The target is the acyl-coenzyme A thioesterase THEM4 from a Gammaproteobacteria bacterium.

Target sequence: MLTSLDQPSTMDDEMNKLRSDANNCFVCGPENPIGLKLIFSIGDDDICRSTFTPAENHCGYDGVTHGGIIFSALDDVMANWLFLKGFKAFTAKCEVRYRDALPIGTPVGLEGHCLKQRARLTLMRGLLIRNDSDKVVAEAEASFMLSGEPI

Starting minibinder: SVREEFEDYMPWLSPEIARRIRRFLEENPDPTPQQAVAFLRRLIAQTEDSFDRLVLQMMLELFEEAVRRQ

The predicted pose of the binder on its target:
Amino acid sequence: MLTSLDQPSTMDDEMNKLRSDANNCFVCGPENPIGLKLIFSIGDDDICRSTFTPAENHCGYDGVTHGGIIFSALDDVMANWLFLKGFKAFTAKCEVRYRDALPIGTPVGLEGHCLKQRARLTLMRGLLIRNDSDKVVAEAEASFMLSGEPI
Amino acid sequence: SVREEFEDYMPWLSPEIARRIRRFLEENPDPTPQQAVAFLRRLIAQTEDSFDRLVLQMMLELFEEAVRRQ
Repeated sequence: MLTSLDQPSTMDDEMNKLRSDANNCFVCGPENPIGLKLIFSIGDDDICRSTFTPAENHCGYDGVTHGGIIFSALDDVMANWLFLKGFKAFTAKCEVRYRDALPIGTPVGLEGHCLKQRARLTLMRGLLIRNDSDKVVAEAEASFMLSGEPI
Repeated sequence: SVREEFEDYMPWLSPEIARRIRRFLEENPDPTPQQAVAFLRRLIAQTEDSFDRLVLQMMLELFEEAVRRQ
């Protein structure tokens, strides 16, 4: 069920423990029956990534992806940068800019990277990018507060 | 320095709070930790946003510790 929870070549046991705390996440939880079930990984460039193709049950207006679904995906790619590094964090605030409508069935890439960290604060940037055109559909900047304990 | 610590936390603060800190730093180019504590106590008292208050409190505790070490 949690087949992509772990980074293949890292401290898999710690990542498994953290993933077991999020098995029902709407975005990345493998056990959420209505979830998006996205798989996140951090590359050598220190960017957290996933892919996503919105389905009909993710619509707002007919044929168009609901802005809340887009927000959820952006929030989670940013949160998973921390999560995969072994930190549980809560979104303290987030600003999202929606640049274009996202048609249902359009594959996108998600990117999240760290802009700054100090103490329990992390500032993250997220991008949602159409795979067919490389256009940024939406972008976010969010402040995360660590729960006070790394794994 | 006090200035460097204020600048380091600035990205998490709202534009309004950031503007007030920049004015403080313009009026006090080399502030002491004691001056920072006094300013932050006043600023916190005037700040309603809960996240801004949390960040400012973290800064206040930092400078209060610096005062104790002097």

Nothing here was tested at the bench, so every structure and every effect on binding is a model's prediction.

The first mutant combines Y9→H, L13→K and S14→D, and it scores far below the reference, meaning the best design so far. In the reference, the binder's Y9 on helix 1 rests against target R118 and L121, while loop residues L13 and S14 only graze target K93. The mutant cannot be placed reliably, perhaps because histidine covers less surface than tyrosine, though the new loop charges could also matter.

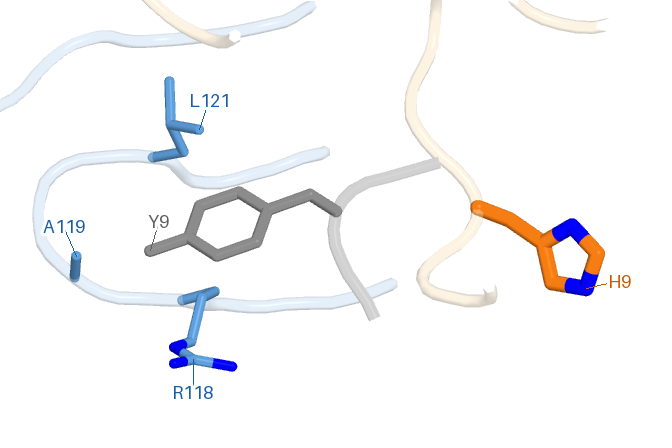
Y9→H overlaid on the reference pose near target R118, A119 and L121, with the old side chain gray, the new one orange and target residues blue. These views use one predicted model apiece and draw its polar contacts as dashes; the text follows the consensus of the predictions, so the two can differ.

W12→V with F51→L also lands far below the reference. The binder's W12, on helix 1, lies across target K116, Q117, R118, L121, T122 and L123, and its F51, on helix 4, meets target A92, K93, L121 and S143. No dependable complex emerges, plausibly because smaller aliphatic groups cannot replace these broad rings.

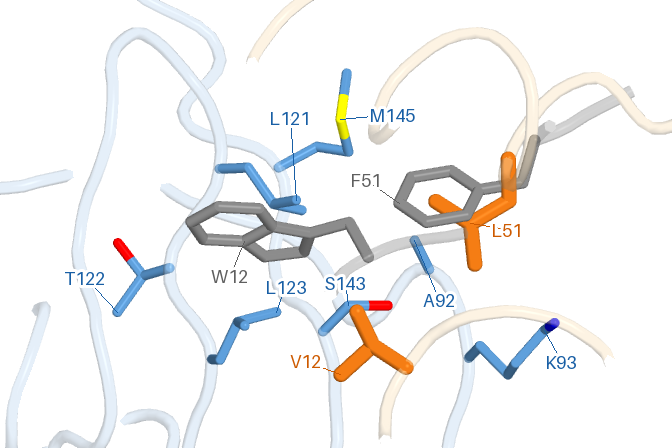
W12→V and F51→L among target A92, K93, L121, L123 and S143.

Pairing Y9→T with L54→Q gives a score far below the reference. Threonine shortens the side chain that reached target R118 and L121, and glutamine puts a polar amide where helix 4 touched target M145. Either could cost hydrophobic contact, but the pose is too uncertain to tell.

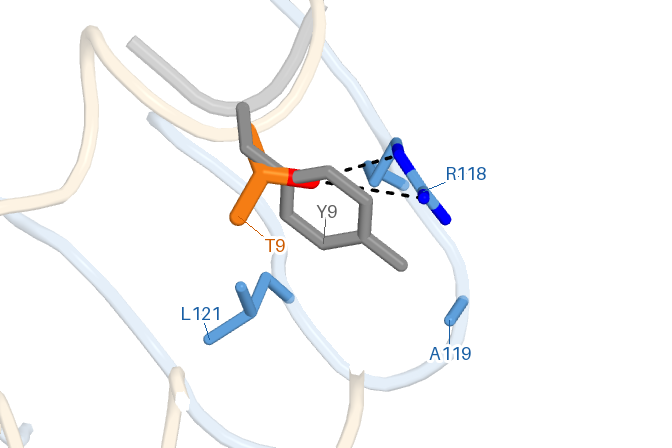
Y9→T beside target R118, A119 and L121.

A mutant carrying D8→E and F51→S falls far below the reference. The binder's D8, on helix 1, forms salt bridges with target K116 and R118, and glutamate keeps that charge. Serine removes the whole ring at 51, making it the likelier reason that no clear binding mode is predicted.

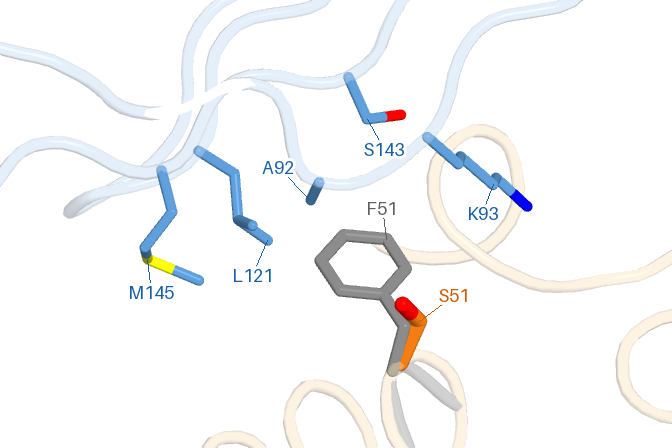
F51→S overlaid on the reference pose near target A92, K93, L121 and S143.

Together, E5→I, D8→F and W12→F score far below the reference. Helix 1 loses both the acid at 5, which paired with target R118, and the acid at 8, while its ring at 12 shrinks. Placement becomes uncertain, possibly because the target's basic side chains lose their polar partners.

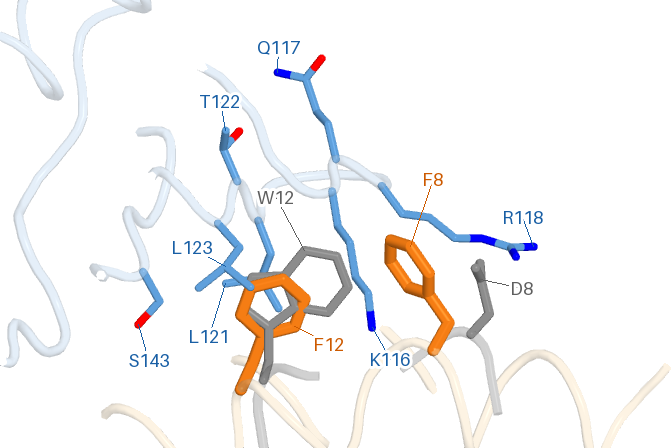
W12→F and D8→F with target K116, Q117, R118, L121 and L123.

With D8→E and P11→V, the score drops below the reference. E8 keeps the salt bridge to target K116 and adds a backbone hydrogen bond with it, but now lies against R118 without an ion pair. V11 touches target K116 as proline did. The lost bridge may contribute, though the two substitutions cannot be separated.

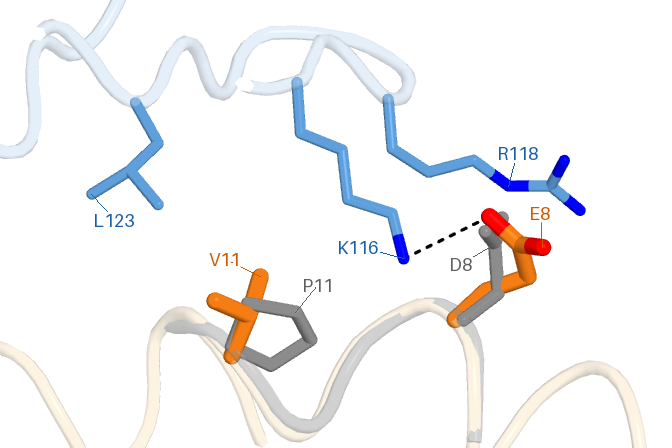
D8→E and P11→V next to target K116, R118 and L123.

The combination D8→R, Y9→D and F51→M comes in far below the reference and yields no trustworthy pose. Arginine puts a positive charge opposite target K116 and R118, where repulsion is expected. The other substitutions strip away rings that both touched target L121.

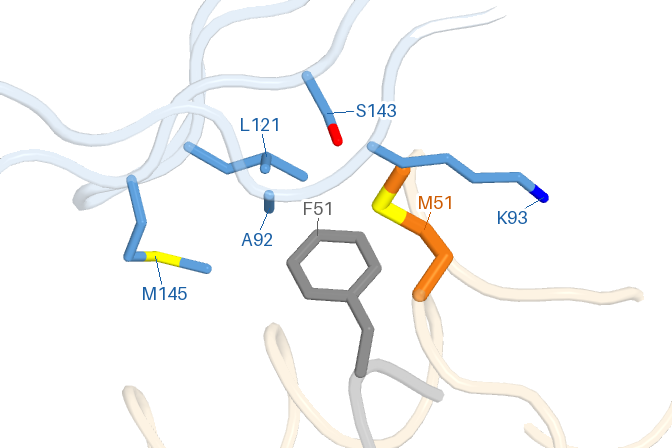
F51→M near target A92, K93, L121 and S143.

P11→W, W12→F and F51→Y together score above the reference, and all three are carried forward. W11 offers target K116 a broad ring in place of proline, and F12 reaches the same target residues as tryptophan did. Y51 leaves target L121 but stays against A92, K93 and S143, gaining a hydrogen bond to S143. The binder's D8 also settles against target K116 and R118.

The gain belongs to the set, since no substitution is tested alone. It does show that F12 can be accommodated, which points to the lost acids as the problem in the earlier mutant containing it.

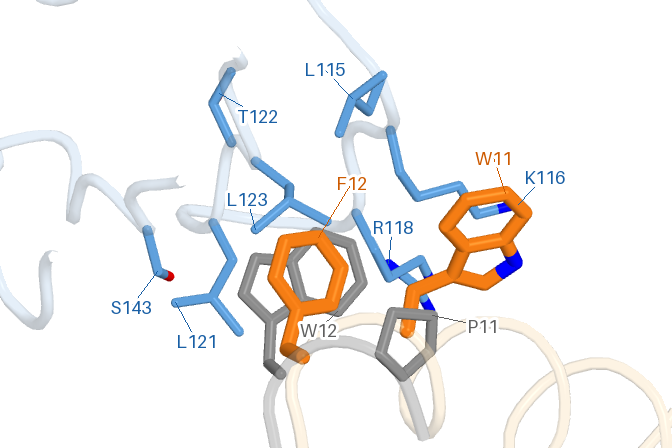
W12→F and P11→W with target K116, R118, L121, T122 and L123.

D8→E with L54→V scores about level with the new reference and is not kept. E8 retains the salt bridge to target K116 and contact with R118, while the shorter V54 hardly reaches target M145. Either both changes are tolerated or their effects offset each other.

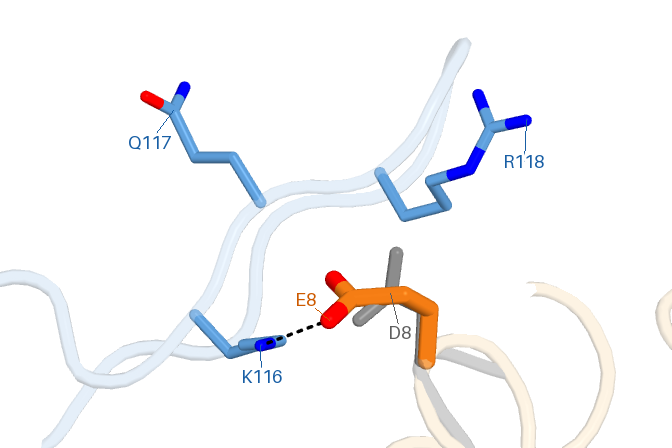
D8→E beside target K116, Q117 and R118.

The mutant with E5→N and L54→M scores above the reference and replaces it. N5 trades the salt bridge with target R118 for a hydrogen bond, so a charge is apparently unnecessary here. M54 lies against target M145 as leucine did, and its flexible chain may fit that neighbor better, though either substitution could account for the gain.

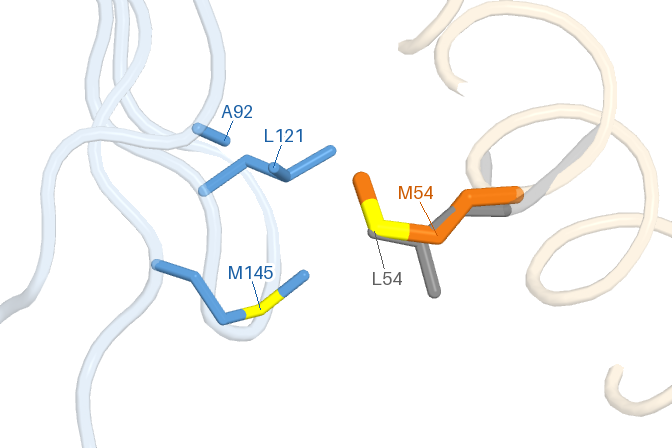
L54→M with target A92, L121 and M145.

Y9→F plus W11→F puts the score below the reference. F9 keeps target R118 but exchanges L121 for A119, F11 still touches target K116, and the binder's M58 picks up target M145. Both new residues are aromatic, so the drop may reflect finer features, such as tyrosine's hydroxyl or the breadth of tryptophan.

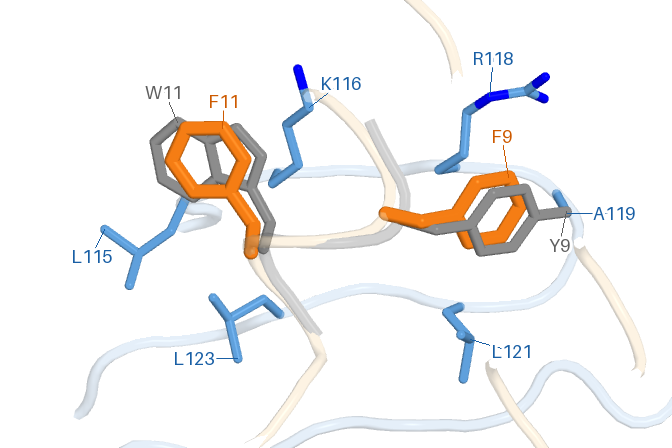
Y9→F and W11→F near target K116, R118, A119 and L121.

Combining N5→I, Y9→H and M58→I leaves the design far below the reference. I5 loses the hydrogen bond to target R118 and scarcely meets it, H9 keeps R118 but loses L121, and the binder's F12 also parts from R118. On helix 4, I58 adds target R120 and M145 to the L121 contact made by methionine, and the binder's E61 gains a salt bridge with R120. These additions seem unable to repay the losses along helix 1.

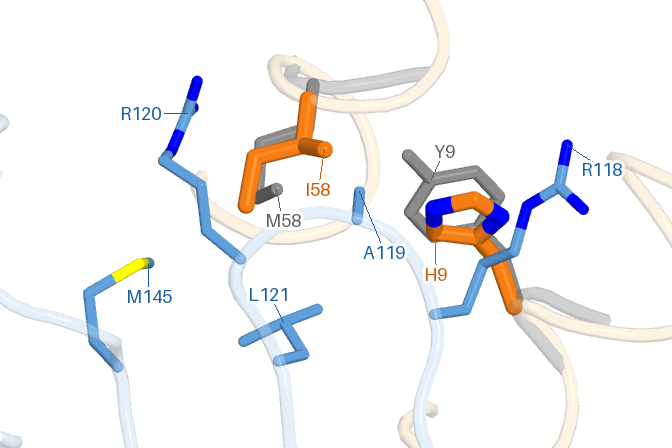
M58→I and Y9→H with target R118, R120, L121 and M145.

N5→W, Y51→V and M58→F score far below the reference, with no convincing placement on the target. Tryptophan replaces the small amide bonded to target R118, and valine removes the ring and the hydrogen bond at target S143. Phenylalanine is also more rigid than the methionine beside target L121. Any of these could disturb the fit.

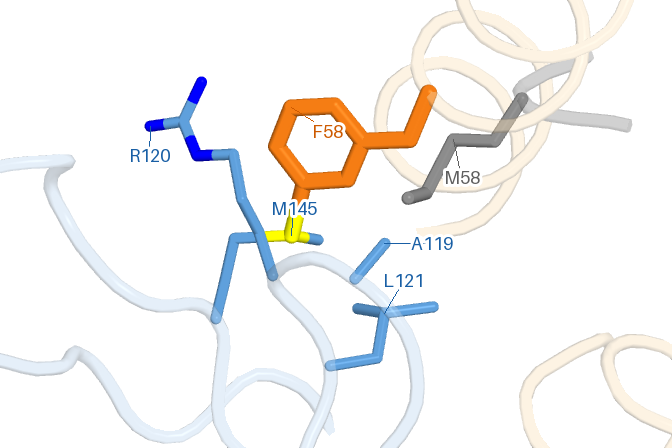
M58→F near target R120, L121 and M145.

For W11→A with F12→I, the score is far below the reference. Alanine leaves little to cover target K116, and branched isoleucine replaces the flat ring lying over the target's K116 to L123 stretch. As with the earlier valine mutant, losing the ring at 12 coincides with an unresolved pose.

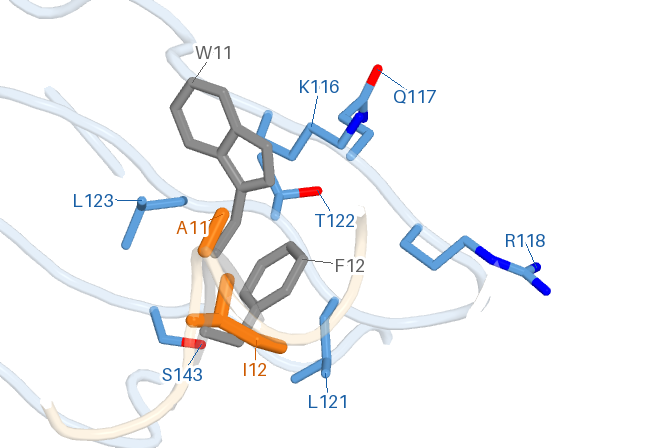
F12→I and W11→A overlaid on the reference pose near target K116, R118, L121 and L123.

Y9→K and W11→I bring the score far below the reference. Lysine places a positive charge where tyrosine lay against target R118 and L121, and isoleucine offers target K116 less surface than tryptophan. Repulsion and poorer packing might both explain why the predicted complex is unreliable.

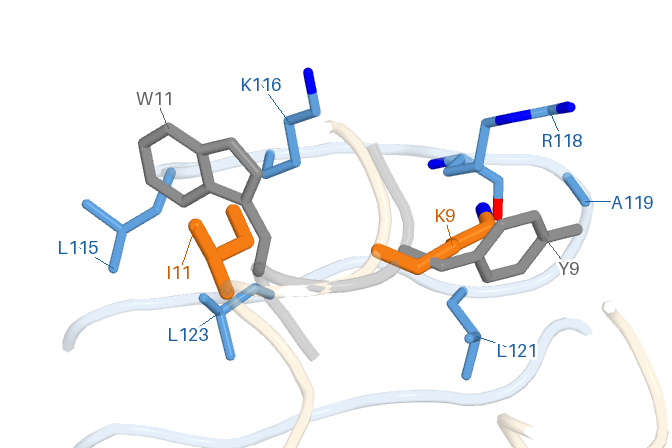
W11→I and Y9→K overlaid on the reference pose near target K116, R118 and L121.

A mutant bearing N5→R, Y9→S and Y51→H scores far below the reference, and its orientation is uncertain. Arginine brings like charge toward target R118, while serine removes the ring beside it. Histidine can form hydrogen bonds, but may be too short to reach target S143 as tyrosine does.

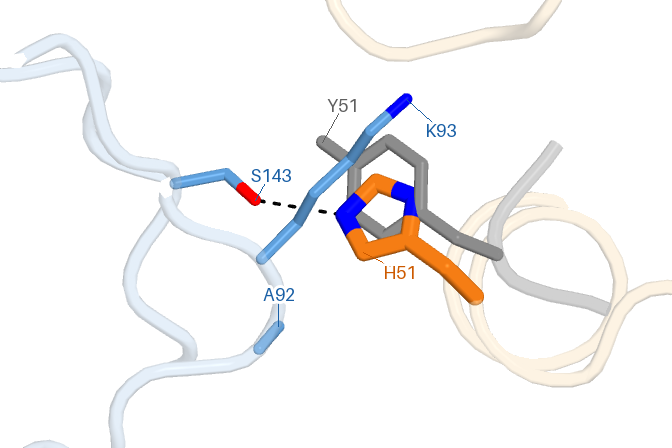
Y51→H with target A92, K93 and S143.

D8→N, Y9→E and Y51→W likewise score far below the reference, leaving no credible pose to inspect. Asparagine gives up the salt bridges to target K116 and R118. Glutamate could pair with R118 but is a poor partner for target L121, and tryptophan may be too bulky beside target A92 and S143.

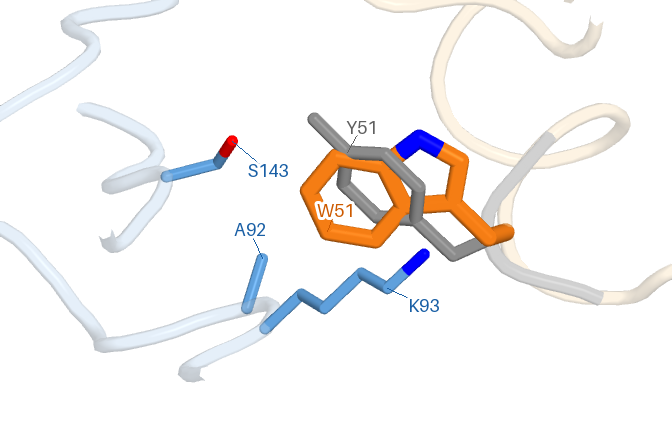
Y51→W with target A92, K93 and S143.

The best design overall carries E5→N, P11→W, W12→F, F51→Y and L54→M. It scores far above the starting minibinder, and its interface is predicted with confidence.

Final sequence: SVRENFEDYMWFLSPEIARRIRRFLEENPDPTPQQAVAFLRRLIAQTEDSYDRMVLQMMLELFEEAVRRQ

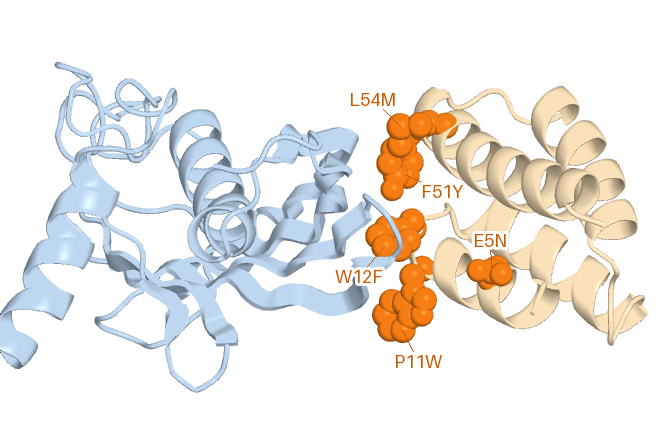
The final complex, with the target pale blue, the binder pale orange and the side chains that differ from the start shown as orange spheres.

Against this target, the predictions favor aromatic side chains laid over a patch of strands, with polar partners for the nearby basic residues. On binder helix 1, that means tyrosine at 9 against target R118 and L121, tryptophan at 11 against K116, and phenylalanine or tryptophan at 12 across the K116 to L123 stretch. Binder position 8 suits an acid facing target K116 and R118, and position 5 a polar partner for R118, such as asparagine.

On binder helix 4, the predictions favor tyrosine at 51, which lies against target A92 and K93 and hydrogen-bonds to S143. Hydrophobic residues complete the surface, with M54 against target M145, and V55 and M58 against target L121.

The predictions argue against replacing Y9, losing the ring at 12, or using anything tried at 51 other than phenylalanine or tyrosine. They also disfavor positive or hydrophobic residues at 5 and 8. Because every mutant changes several positions, these preferences are inferred from combinations.